# Antibody variants against the phosphocarrier protein HPr

The target was the phosphocarrier protein HPr from Spirochaetaceae.

Target sequence: MIEETVQVVTEEGLHTRPANQFVKLAKGFDSLITITKGEKTATGTSLLKIMKLGVVQGDTVTLAVNGEDEQQAMEAVRALLLGTGQGGEGTMGETS

Starting antibody Fv, numbered sequentially along each chain: VH: QVQLVQSGAEVKKPGASVKVSCKAFGYTFTQGKTHWVRQAPGQGLEWVGWIDLEDGDTNYAQKFQGRVTMTRDTSISTAYMELSRLRSDDTAVYYCARPDFSDHGRLIWGQGTMVTVSS VL: DIQMTQSPSSVSASVGDRVTIACRASESVGLRLNWYQQRPGKAPQLLIYAADNLLSGVPSRFSGSGSGTDFTLTINSLQPEDFATYYCQQHGGYPMTFGGGTKLEIK

Predicted complex (target, then binder):
Amino acid sequence: MIEETVQVVTEEGLHTRPANQFVKLAKGFDSLITITKGEKTATGTSLLKIMKLGVVQGDTVTLAVNGEDEQQAMEAVRALLLGTGQGGEGTMGETS
Amino acid sequence: QVQLVQSGAEVKKPGASVKVSCKAFGYTFTQGKTHWVRQAPGQGLEWVGWIDLEDGDTNYAQKFQGRVTMTRDTSISTAYMELSRLRSDDTAVYYCARPDFSDHGRLIWGQGTMVTVSS
Amino acid sequence: DIQMTQSPSSVSASVGDRVTIACRASESVGLRLNWYQQRPGKAPQLLIYAADNLLSGVPSRFSGSGSGTDFTLTINSLQPEDFATYYCQQHGGYPMTFGGGTKLEIK
């Protein structure tokens, strides 16, 4: 299991559209992915629970990833929250 | 510890449907995916698809689109795979598999369900 | 889809021999490669995960190596209970895919 604290850089935070992107990305891995803000925790495959976290730009969240592909899963979801998996040609979001 | 127990062998005629069950014994049924994999006699392993146990979302291999339906009943910790319009080349052992998150997410396999399609 | 090419398709060997099985992916899967042993009439059983990690309880005569596209399973000092079919399996992308299998037969 890997656990990391990430400051969300994307302008949209994890509202409807970025939350959908996060869920779609998370479903591509066999690892269990969870995201925690304060006292609230959501599984990375539950759109409703992720949206209820109320994550906005600048928030600090804790990612926990557990599974056979946990390294690759952590890299992918970290990049999404840091904005390196969105926008621009050749970014991770276009090829995944 | 997670254990997967599948329903018994089925014999079907071409054109019929079969529904295979996979009951989980263990603590965390609703986390992760249940995969379905089949193996025709004397052949290798072929992925059929997965179902996400939390929300019921599915992903099917293209070959099975339109013929397979995966469901789950969380109240009895059971996942299902239904394959319709059976043909003789659907004869195979069908396995369910899911990650065991108490053991680093390694896949645990059911014992398999033999489905025989013959006239 | 990521194709997994496994060789040889079968091998005949004696007890005590060293056997090597190769697996090649059509594109990189990093370390997301598993090895399974399957006995006739039984479900596949995991031997090695993440390319080179032995599952607890698997004899130390089994080892795995490789990354990216090229992977190897090695059995040192073959034992009678090692008679089975072996599969590599990638989970770097969906659909997950398996090698064609290697049937290990005792001479």

Every structure and binding effect described here was predicted by computation, and none was measured.

## 1. Heavy L107Y

Swapping leucine for tyrosine at heavy 107, in CDR-H3, left computed binding about level with the start. The leucine had no lasting contact with the target, whereas the tyrosine lay against target loop residue D30 and hydrogen-bonded to it. The added contact brought no clear gain, so the starting design remained the current lead.

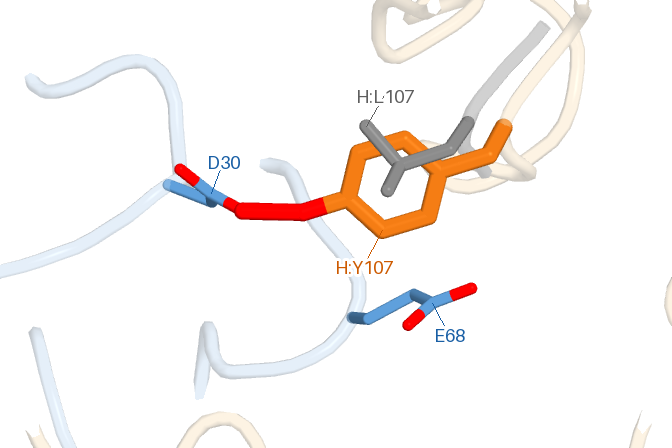
Heavy L107Y beside target D30 and E68, with the old side chain in gray, the new one in orange and target residues in blue. Each close-up shows one of several predicted models, with close polar atoms joined by dashes; some don't hold up in repeat predictions, and the text doesn't count them.

## 2. Light N34Y

The CDR-L1 swap light N34Y was computed to be neutral. Like the asparagine, the tyrosine hydrogen-bonded to target E68, and it also packed against that residue. Meanwhile light H91 left E68 to rest on and hydrogen-bond with target D30. The rearrangement seemed to be an even trade, and the swap was not kept.

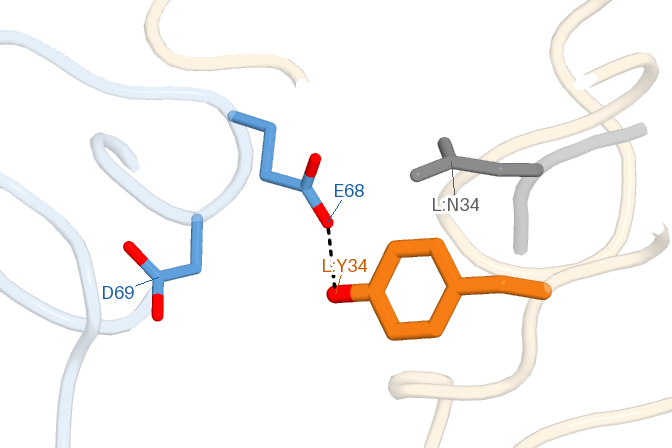
Light N34Y shown with target E68 and D69.

## 3. Heavy P99N

With heavy P99N, in CDR-H3, computed binding hardly moved, and the current lead stood. Both proline and asparagine only grazed the target, but contacts shifted elsewhere. A backbone hydrogen bond to target E68 passed from heavy H104 to heavy L107, and heavy E54 stopped packing against target T43. Light R32 gained contact with target F29 and a salt bridge to D69. These gains and losses may have canceled out.

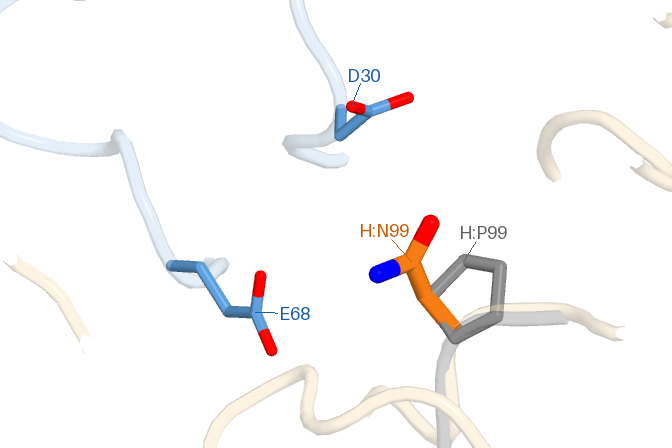
Heavy P99N near target D30 and E68.

## 4. Heavy F101E

Heavy F101E, also in CDR-H3, was computed to be strongly unfavorable and was discarded. The phenylalanine had rested against target S31 and L32 while its backbone hydrogen-bonded to target N66. The variant could not be placed on the target with confidence, so its contacts were unknown. A plausible reading is that a charged carboxylate, which is costly to take out of water, made a poor substitute for a nonpolar ring beside a leucine.

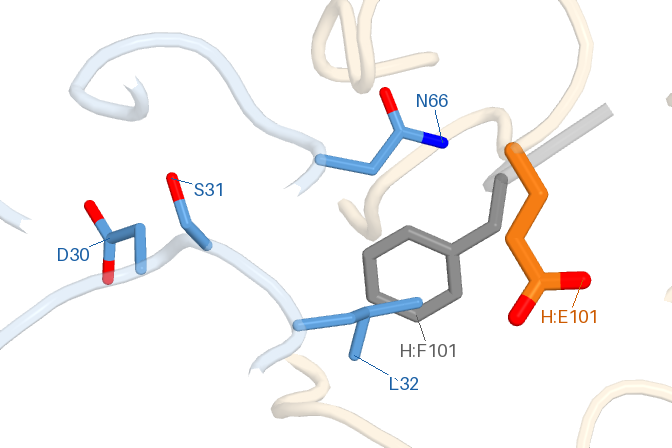
Heavy F101E with target D30, S31, L32 and N66.

## 5. Heavy E54N

The design carrying heavy E54N, in CDR-H2, roughly tied with the current lead by the score and did not replace it. The glutamate had formed a salt bridge with target K49, hydrogen-bonded to T43, and packed against T43 and S46. The asparagine merely brushed target T43 and T45. Losing those interactions cost little, perhaps because water could satisfy the polar groups about as well.

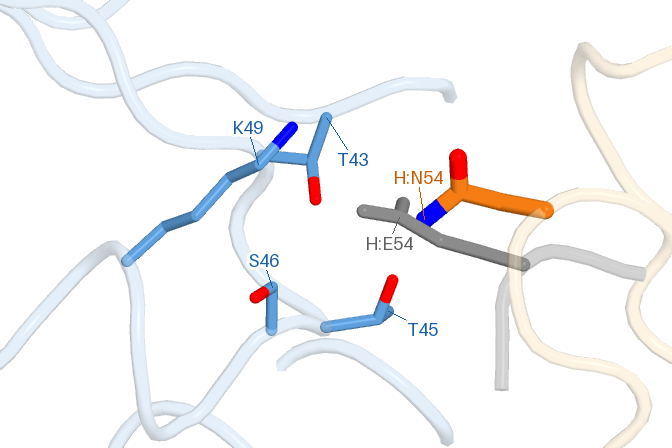
Heavy E54N alongside target T43, T45, S46 and K49.

## 6. Heavy D55Y

Computed binding went down with heavy D55Y, and the swap was dropped. The aspartate had joined its CDR-H2 neighbors, heavy D52 and D57, in salt bridges to target helix residue K27. No reliable bound arrangement emerged for the tyrosine variant. Removing a charge from this acidic cluster, adding a bulky ring, or both could have been responsible.

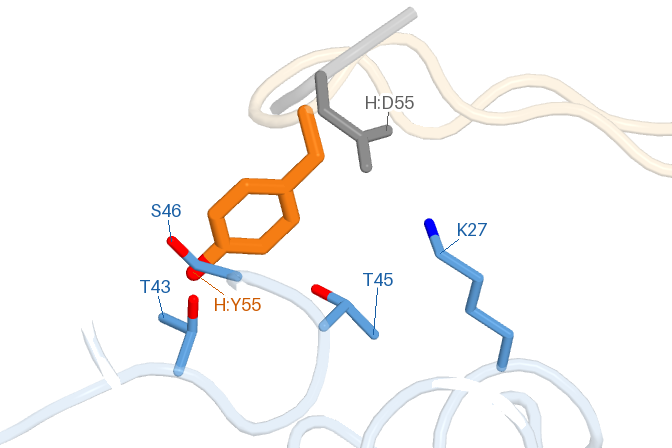
Heavy D55Y, overlaid on the earlier design's pose, with target K27, T43, T45 and S46.

## 7. Light H91K

Light H91K, in CDR-L3, was computed to be favorable, and this design became the current lead. The histidine had simply leaned on target E68. The lysine packed against target D30 and formed salt bridges with both D30 and E68. Lysine is long, flexible and positively charged, whereas histidine is mostly neutral at physiological pH, so reach and charge probably suited this acidic patch.

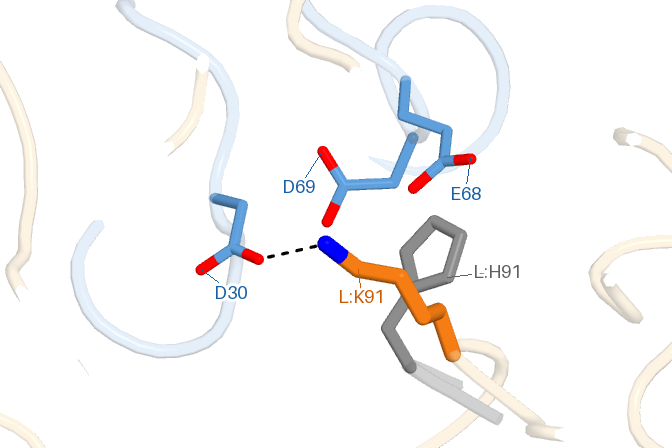
Light H91K with target D30, E68 and D69.

## 8. Light Y94F

Adding light Y94F, also in CDR-L3, made computed binding go up, and it was carried forward with light K91. The tyrosine had touched target G28 and hydrogen-bonded to D30. Lacking the hydroxyl, the phenylalanine instead lay against target T91, M92 and G93, near the C terminus. Heavy K33 lost its salt bridge to target D30, and heavy P99 lost its packing there. The new packing, including that on a nonpolar methionine, may have outweighed these losses.

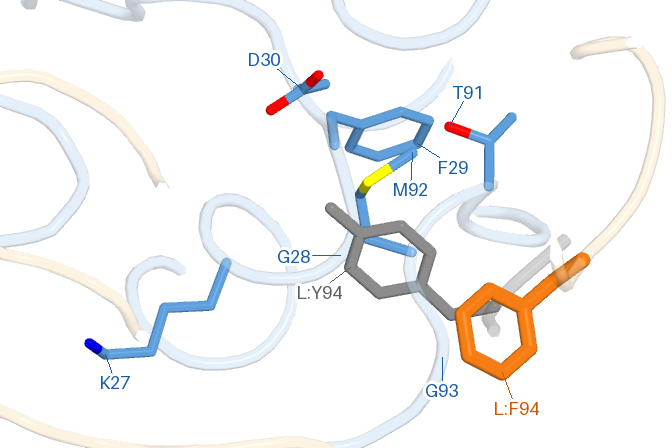
Light Y94F with target K27 through D30 and T91 through G93.

## 9. Heavy H104I

The CDR-H3 swap heavy H104I was inferior by the score and was set aside. Either residue made the same main-chain hydrogen bond with the backbone of target E68. Elsewhere, heavy H35 gained packing against target D30, light R32 a salt bridge to target D69, and light K91 contact with target T91. These contacts did not explain the decline.

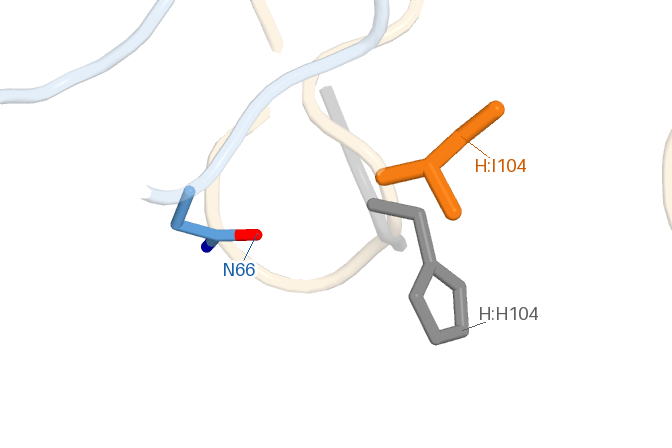
Heavy H104I near target N66.

## 10. Heavy N59D

Heavy N59D, in CDR-H2, was computed to be unfavorable, leaving the current lead in place. The asparagine had hydrogen-bonded to the backbone of target M92 and E94. The aspartate held no consistent contact, and the antibody shifted on the target. An amide can donate hydrogen bonds to backbone carbonyls and a carboxylate cannot, which may explain why such a similar shape fell short.

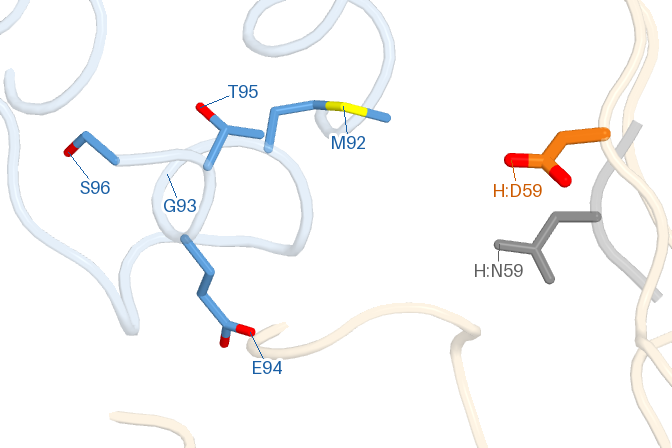
Heavy N59D beside the target stretch from M92 to S96.

## 11. Heavy H104I, heavy L107I and light L55G

Together, heavy H104I, heavy L107I and light L55G gave a design that was superior by the score, and all three entered the current lead. Heavy I104 packed against target G67 in place of the histidine's backbone bond to target E68. Heavy 107 went from grazing target D30 to grazing E68, while light 55, in CDR-L2, had no stable contact before or after.

The binding pose also moved. Heavy K33 regained its salt bridge to target D30, heavy H35 packed against that same aspartate, and heavy W50 settled against target K27. This reseating may have produced the gain, but no single swap could be credited. Heavy H104I had been unfavorable alone, so its effect was either altered or outweighed by its partners.

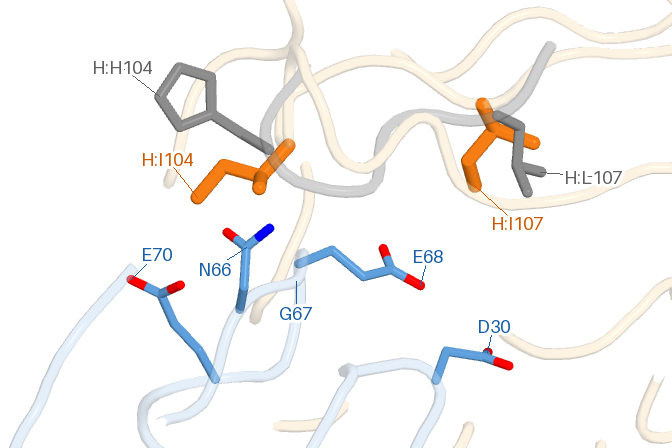
Heavy H104I and heavy L107I with target D30, N66, G67, E68 and E70.

## 12. Heavy D52T, light A50S and light K91H

Computed binding went down sharply when heavy D52T, light A50S and light K91H were combined, and none was kept. Heavy 52 exchanged its salt bridge to target K27 for contact with T45. Light 91 gave up its salt bridges to target D30 and E68 and rested against D69. Light S50 hydrogen-bonded to target Q72 and the E68 backbone, residues the alanine had only skimmed.

Heavy G105 also gained a backbone bond to target E68, but heavy H35 and W50 lost their packing, and light R32 lost its salt bridge to target D69. The missing charge pairs probably outweighed the new hydrogen bonds, although the loss could not be divided among the swaps.

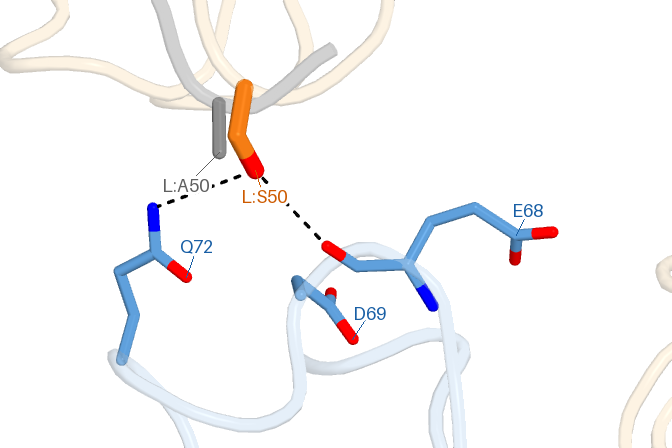
Light A50S with target E68, D69 and Q72.

## 13. Light M96R

With light M96R, in CDR-L3, computed binding went up, and the swap joined the current lead. The methionine had made only glancing contact with target D30, whereas the arginine hydrogen-bonded to the backbone of target G28. Light K91 added packing against target E68 and a salt bridge to D69, and light F94 met target G28, though heavy K33 lost its salt bridge to target D30. Arginine plausibly suited the site because G28 lay at the end of a helix, where backbone carbonyls are often free to accept hydrogen bonds.

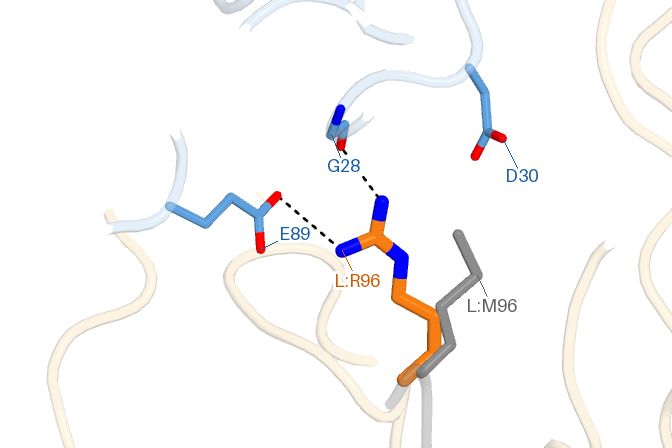
Light M96R with target G28, D30 and E89.

## 14. Light K91N

Light K91N was computed to be about neutral, so the lysine stayed. Its salt bridges to target D30, E68 and D69 disappeared, the asparagine found no regular partner, and light N34 lost its hydrogen bond to target E68. However, the backbones of heavy G105 and R106 now bonded to that glutamate, and heavy I104 packed against target N66. CDR-H3 may have compensated, and positive charge at light 91 appeared dispensable in this setting.

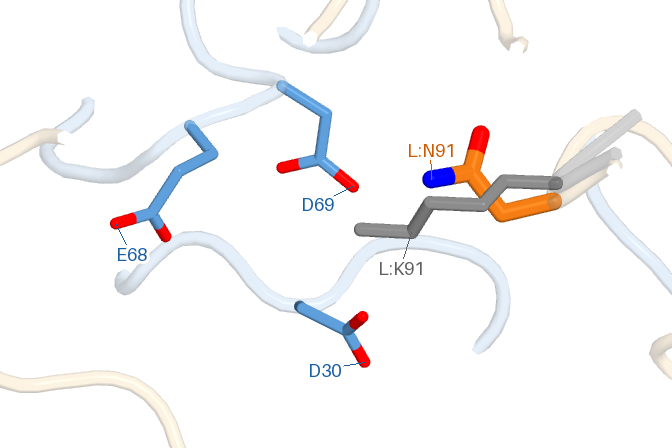
Light K91N beside target D30, E68 and D69.

## 15. Heavy E54Y

By the score, heavy E54Y was inferior to the current lead and was not adopted. By this stage the glutamate only brushed target T43 and T45, while the tyrosine packed against T43. The contacts offered no clear cause. Since asparagine had been tolerated here, the ring's bulk seemed a likelier problem than the lost charge.

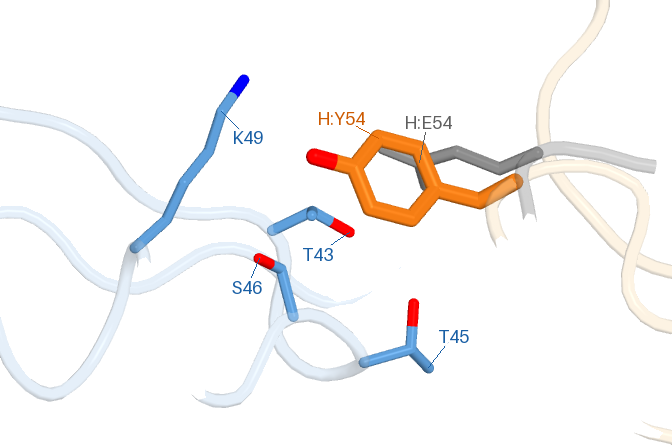
Heavy E54Y with target T43, T45, S46 and K49.

## 16. Light K91Y

Light K91Y was computed to be highly unfavorable and was rejected. It removed the lysine that had bridged target D30, E68 and D69, and the resulting complex was too uncertain to interpret. Lost charge alone was an unlikely explanation, because asparagine had matched lysine. With histidine also inferior to lysine, a rigid ring may have fitted this site poorly.

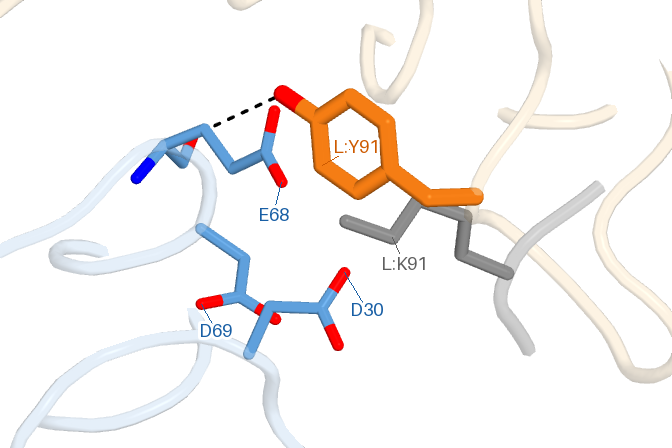
Light K91Y near target D30, E68 and D69.

## The final design and what the target favored

Design 13 was the best overall, far superior to the start by the score and with a confidently predicted interface. It carried heavy H104I and L107I, together with light L55G, H91K, Y94F and M96R.

Final sequence: VH: QVQLVQSGAEVKKPGASVKVSCKAFGYTFTQGKTHWVRQAPGQGLEWVGWIDLEDGDTNYAQKFQGRVTMTRDTSISTAYMELSRLRSDDTAVYYCARPDFSDIGRIIWGQGTMVTVSS VL: DIQMTQSPSSVSASVGDRVTIACRASESVGLRLNWYQQRPGKAPQLLIYAADNLGSGVPSRFSGSGSGTDFTLTINSLQPEDFATYYCQQKGGFPRTFGGGTKLEIK

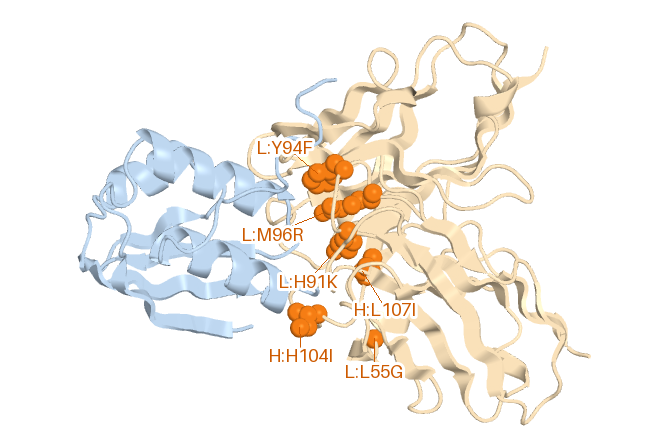
The whole final complex, with the target in pale blue, the antibody in pale orange and side chains that differ from the start as orange spheres.

The predictions favored a binder that complemented the target's charges. Acidic heavy D52, D55 and D57 paired with target K27. Basic or hydrogen-bonding side chains at heavy H35 and light R32, N34 and K91 met the acidic patch of target D30, E68 and D69, although asparagine served about as well at light 91. Long, basic donors at heavy K33 and light R32 and R96 reached the target backbone from K27 to F29.

They also favored nonpolar packing, with heavy F101 against target S31 and L32, and phenylalanine over tyrosine at light 94, which ended up beside target G28. Heavy I104, against target G67 and E70, was favored only in the company of heavy I107 and light G55.

The predictions argued against glutamate at heavy 101, aspartate at heavy 59, and tyrosine at heavy 54, heavy 55 or light 91. Extra contacts alone were no guarantee of better computed binding.